Tuning a minibinder against a DUF4845 protein

The target is a DUF4845 domain-containing protein from Gemmatimonadota.

Target sequence: MVTHRGTRWRNRRGMTRIGCLFGLLLFVTGVYYGVNIGSVYMRYWRLVDEMRGQAKVAPGIDDDAIRRRLLHKIEDLGLPEEARKLSINRTYRPREIRINTTYRDTLVLPFFKYIITFNPEAKQPL

Starting minibinder: PFVIIHTIITTIKIIRRAIEETDRLQDEYVEEIKELYEEGGDKEERKEEIEKILDKLDKAKEKVRAEAVLAIHINILAGLETMLALA

All structures and effects described here come from computation, with none measured by experiment.

1. A87→L enlarges the binder's last residue, which rests against the target's C20. Computed binding is about the same, and the starting design stays. The leucine reaches target L21 as well, but binder L80 loses contact with target F27, which may offset the gain.

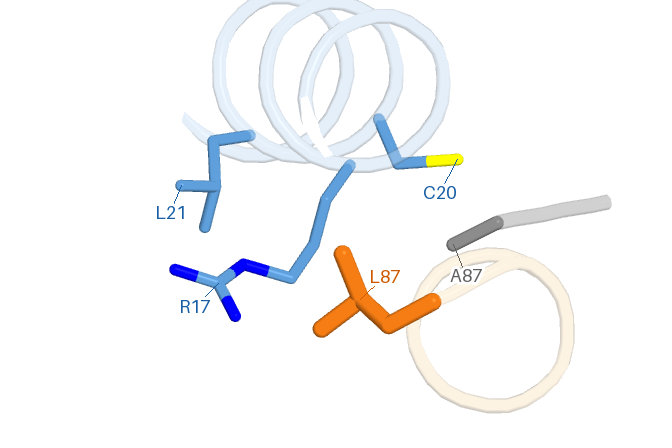
A87→L beside R17, C20 and L21, with the old side chain in gray, the new one in orange and target residues in blue. These views use one predicted model apiece and draw its polar contacts as dashes; the text goes by what most predictions agree on, which may be fewer bonds.

2. I50→H/E51→W changes neighbors on the binder's second helix. I50 lies against target G60 and I61, and E51 forms a salt bridge with target R69. The variant ranks worse and is dropped. Its placement is too uncertain to show new contacts, so neither mutation can be singled out.

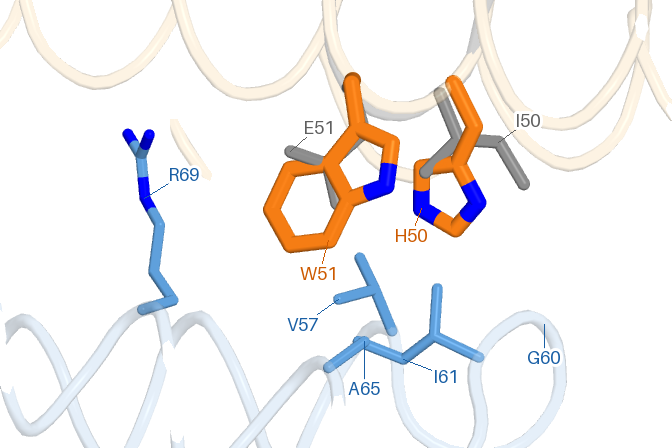
I50→H/E51→W with target V57, G60, I61, A65 and R69.

3. I50→S/D58→W replaces the same isoleucine, plus an aspartate that pairs with target K73 but sits near the negative charge of target E50. This variant is predicted to bind worse, again without a reliable model of the complex. Lost nonpolar contact and a lost charge pair are both plausible causes.

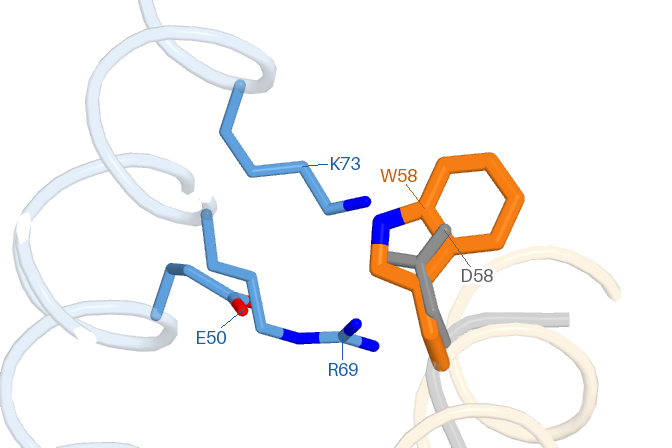
D58→W with target E50, R69 and K73.

4. T22→I/I76→K alters a first-helix threonine that grazes target W45 and a second-helix isoleucine nestled against target F27 and V31. Computed binding goes down. No dependable docking emerges, though a charged lysine would be expected to suit that greasy patch poorly.

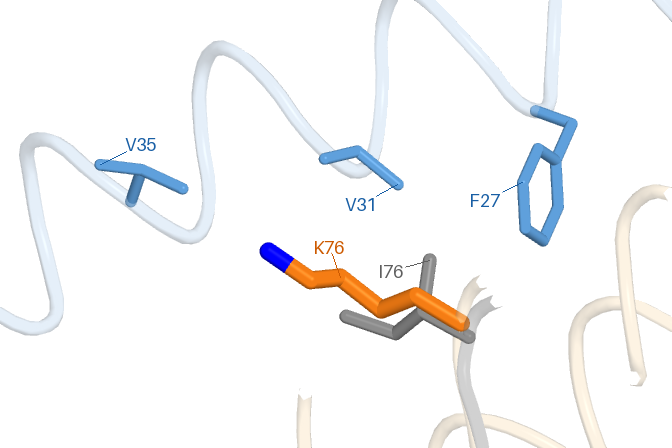
I76→K with target F27, V31 and V35.

5. D58→H changes only the aspartate near target E50 and K73. It ranks worse than the starting design, and the binder's position is uncertain. With tryptophan also appearing here in a weaker variant, the likely lesson is that the acid's attraction to a basic residue outweighs its repulsion from E50.

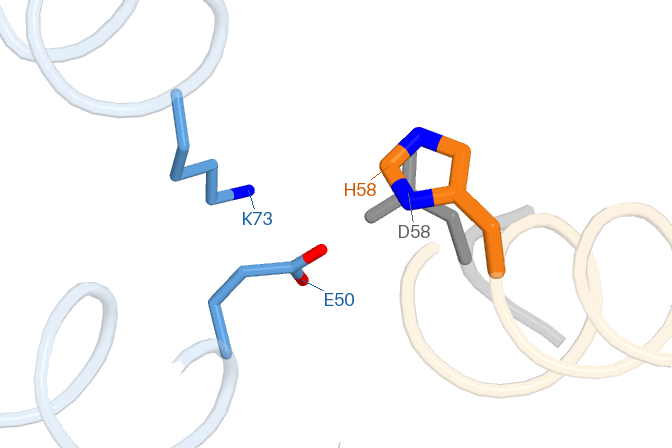
D58→H with target E50 and K73.

6. I4→P replaces a residue near the start of the first helix that only brushes target F27. The mutation is predicted to stabilize the complex, giving a new best design so far. Proline makes no consistent target contact, while binder D23 gains a salt bridge to target R52 and binder L54 leaves target V57. Proline is often tolerated in a helix's first turn, but the local contacts do not explain the improvement.

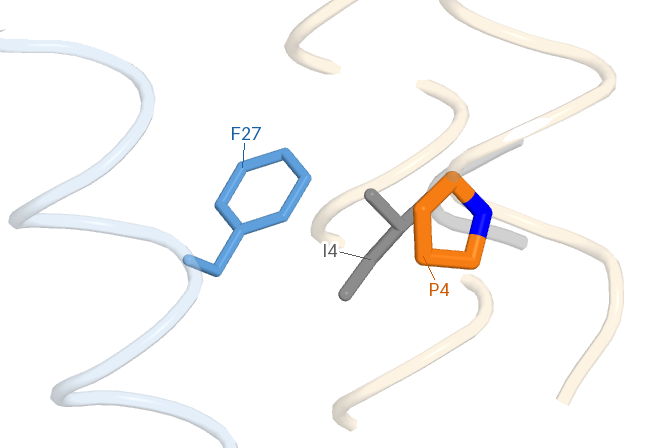
I4→P with target F27.

7. E62→Q/L84→M changes two second-helix residues: E62 forms salt bridges with target R46 and K73, and L84 leans on target L24. The result is expected to be a weaker binder and is set aside. Glutamine finds no lasting partner and methionine only skims L24, so either the missing charge or the looser packing could be responsible.

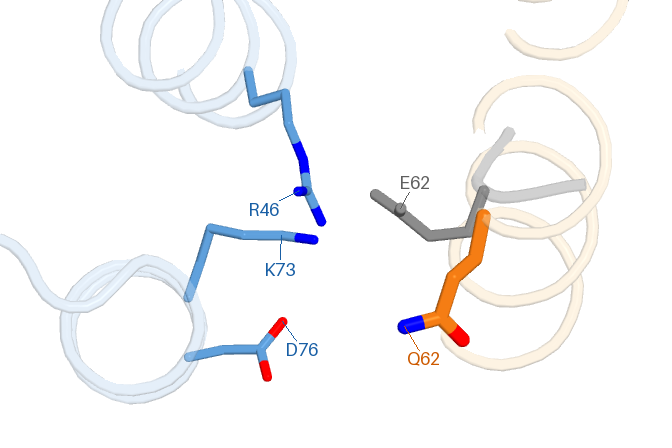
E62→Q with target R46, K73 and D76.

8. I33→V/A87→L trims a first-helix residue touching target V57 and revisits the terminal alanine beside target C20. Computed binding goes up, and both mutations carry forward. V33 keeps its contact, while L87 covers C20 and L21 and makes a backbone hydrogen bond with target R17. Binder L54 now meets target V57 and I61, perhaps because valine leaves more room, although the D23–R52 bridge disappears. A87→L alone changed little before proline was added, so the gain cannot simply be assigned to it.

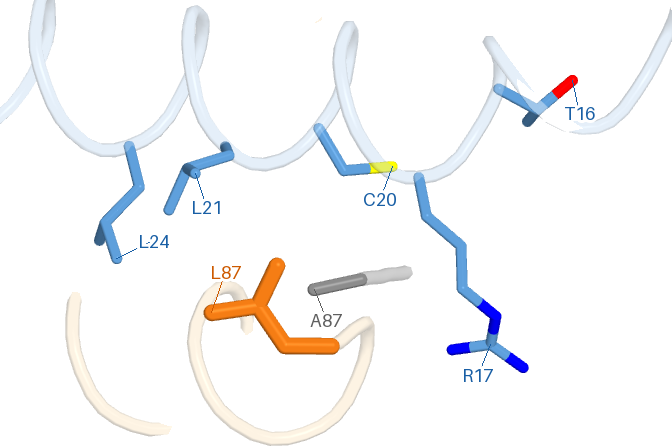
A87→L with target T16, R17, C20, L21 and L24.

9. M83→A/L84→M comes near the end of the second helix, where M83 spans target G23, L24 and F27, and L84 touches L24. The pair is predicted to destabilize the complex and is not kept. Neither new residue holds on to the target, and L87 loses its hydrogen bond. Alanine is probably too short to cover this surface, though L84→M may also contribute.

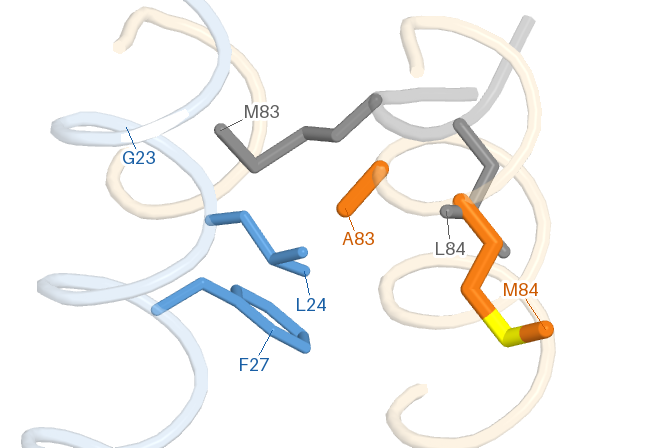
M83→A/L84→M with target G23, L24 and F27.

10. K34→L/G79→A changes one residue on each helix, with K34 just reaching target K56 and G79 just reaching target F27. The variant ranks better and becomes the best design so far. L34 settles against target P59, and A79 against F27. Both add nonpolar contact, a positive charge near K56 is gone, and alanine favors a helix more than glycine does. Any of these could help.

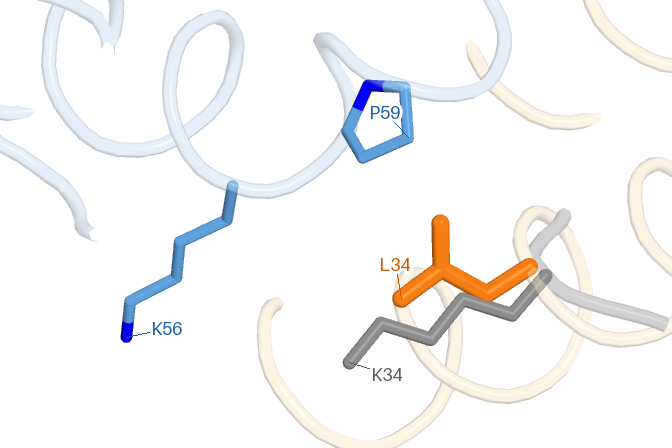
K34→L with target K56 and P59.

11. L54→Q alters a second-helix leucine that sits among target V57, I61 and R69, its backbone hydrogen-bonded to R69. Computed binding falls sharply, so leucine stays. Glutamine retains only packing against R69, and more distant contacts go too, including binder L34 with target P59. A polar amide apparently cannot replace leucine in this hydrophobic cluster.

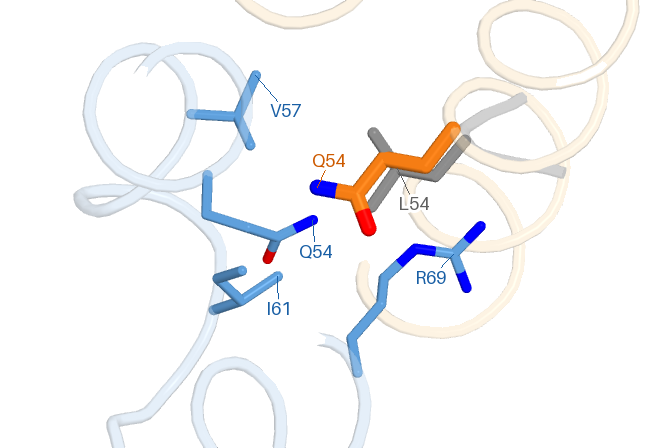
L54→Q with the target's Q54, V57, I61 and R69.

12. Y37→Q/D55→S replaces a first-helix tyrosine that covers target P59 and G60 and hydrogen-bonds to the P59 backbone, along with an aspartate paired with target R69. This variant is predicted to bind worse and is discarded. Glutamine keeps the packing and bonds to the G60 backbone instead, but serine hardly reaches R69, and binder L54 slips off target I61. The lost salt bridge is a reasonable suspect, though it is not tested alone.

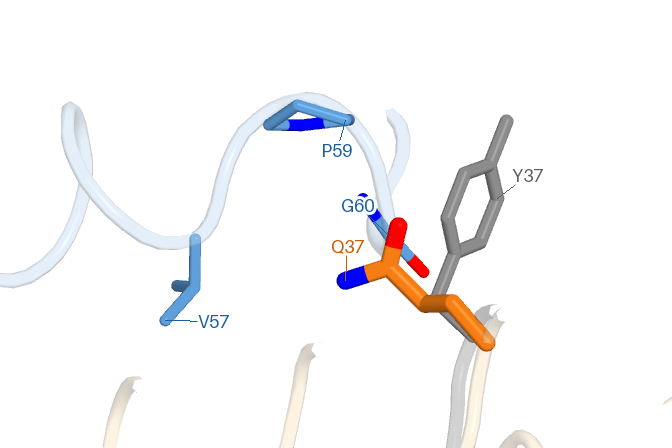
Y37→Q with target V57, P59 and G60.

13. T7→V/H73→A changes a first-helix threonine against target F27 and a second-helix histidine with no regular target contact. The ranking hardly moves, and neither is adopted. Valine, similar in shape to threonine, still touches F27, and A73 stays out of contact. Neither the hydroxyl nor the histidine ring appears essential.

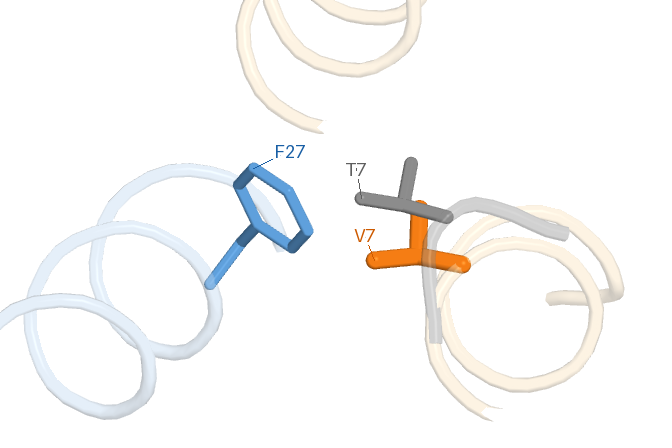
T7→V with target F27.

14. Y37→W/E62→L returns to the tyrosine on target P59 and G60 and the glutamate bridging target R46 and K73. The design is expected to be a weaker binder and goes no further. Tryptophan keeps the packing without the hydrogen bond, leucine makes no stable contact, and binder R65 comes away from target M42 and W45. Both variants that neutralize E62 rank worse, suggesting its charge matters, though each carries another mutation.

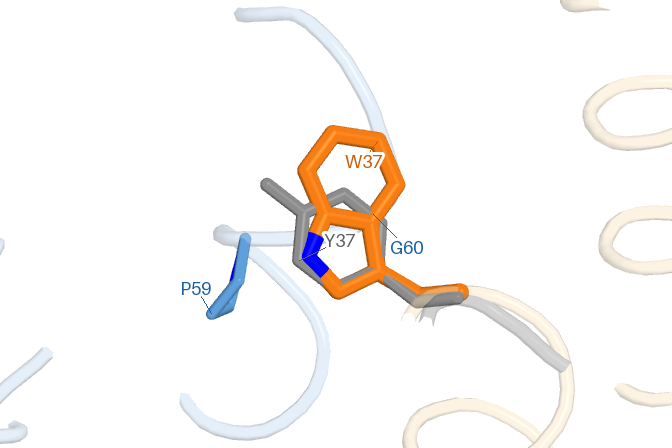
Y37→W with target P59 and G60.

15. L57→M/R65→I changes two second-helix residues. L57 has no persistent target contact, whereas R65 lies along target M42, W45 and R46, pairs with target D49, and sits close to the positive charges of R46 and K73. Computed binding rises, making this the best design so far. I65 packs against W45 and R46, M57 remains out of contact, and binder D58 switches from K73 to target R69. Relieving charge repulsion may be worth more than the lost salt bridge, but M57 could also help indirectly.

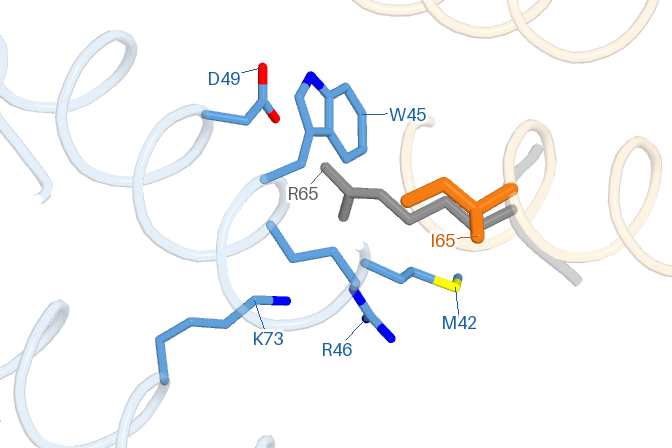
R65→I with target M42, W45, R46, D49 and K73.

16. T22→V/G40→E swaps the binder threonine now resting on target W45 and a loop glycine with no regular target contact. Predicted binding is essentially unchanged, so both are left out. Valine touches W45 as threonine did, and the glutamate finds no partner, leaving the interface much as it was.

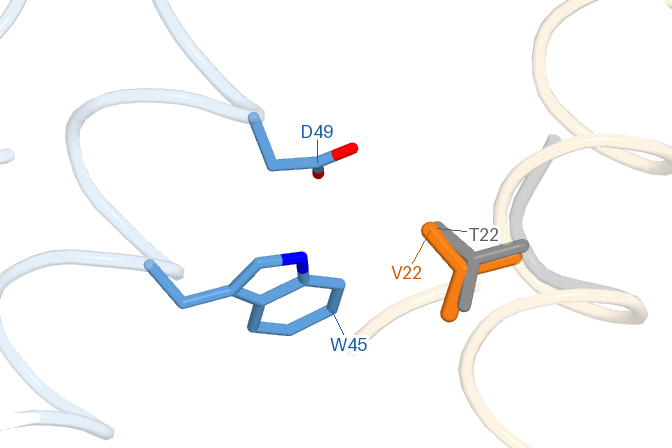
T22→V with target W45 and D49.

17. Y37→S/E51→Y replaces the tyrosine on target P59 and G60 and a glutamate now bridging target R68 and R69. The variant ranks about level with the best design so far, which stays. Serine only grazes G60, Y51 lies on target A65, and binder K47 loses its salt bridge to target D62. The new packing may compensate, or the lost interactions may be worth little.

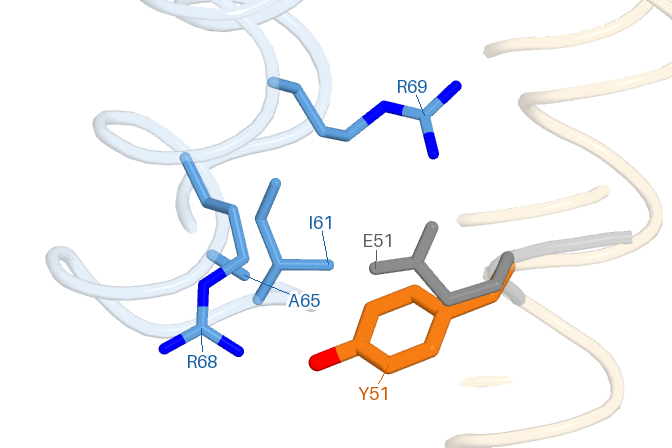
E51→Y with target I61, A65, R68 and R69.

18. Y37→H changes only the tyrosine that covers target P59 and G60. It makes little difference to computed binding, and tyrosine is retained. Histidine preserves both the packing and the hydrogen bond to the P59 backbone, so a smaller polar ring seems able to do the same job.

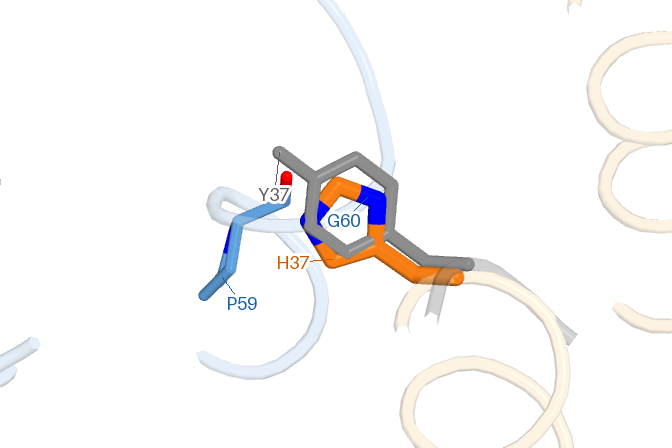
Y37→H with target P59 and G60.

19. L54→F/L80→M replaces the leucine among target V57, I61 and R69, and another that lightly touches target L24 and F27. The variant is predicted to bind worse and is dropped. F54 reaches the target's Q54 and keeps V57 and R69, but loses I61 and the backbone hydrogen bond. M80 contacts F27 while binder I76 leaves it. Position 54 may need leucine's shape as well as its hydrophobicity, though M80 could share the blame.

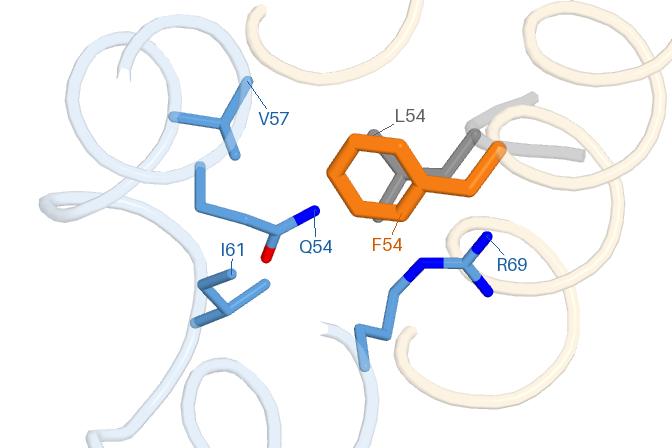
L54→F with the target's Q54, V57, I61 and R69.

The best design overall is variant 15, which carries I4→P/I33→V/K34→L/L57→M/R65→I/G79→A/A87→L. It ranks far better than the start, and its interface is modelled with confidence.

Final sequence: PFVPIHTIITTIKIIRRAIEETDRLQDEYVEEVLELYEEGGDKEERKEEIEKILDKMDKAKEKVIAEAVLAIHINILAALETMLALL

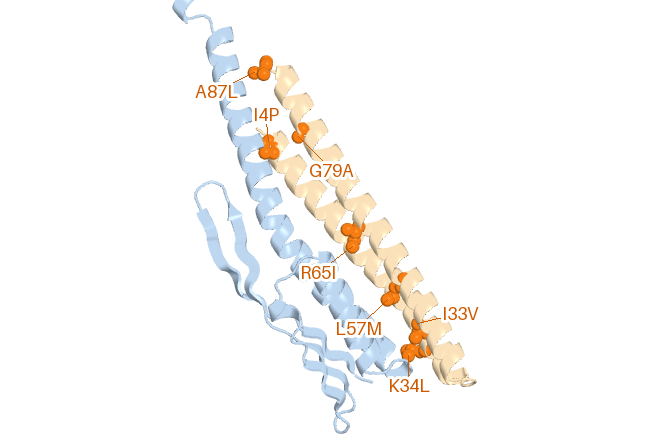
The final complex, with the target in pale blue, the binder in pale orange and side chains that differ from the start as orange spheres.

The predictions favor two nonpolar patches with a charged stretch between them. Around target V57, P59 and I61, the clearest preference is for leucine at binder position 54, supported by V30, V33, L34 and I50. Position 37 is more forgiving, accepting tyrosine or histidine. Along the target helix from C20 to V31, the favored design presents hydrophobic I76, M83 and L87, with a small alanine at 79.

In between, the predictions favor acids at binder positions 55, 58 and 62, facing target R46, R69 and K73, and a nonpolar residue at 65 against target W45 and R46. They argue most directly against glutamine at 54 and histidine at 58. Paired mutations also suggest avoiding a bulky ring at 54, polar residues at 50, a charge at 76, a short side chain at 83, and the loss of negative charge at 55 or 62.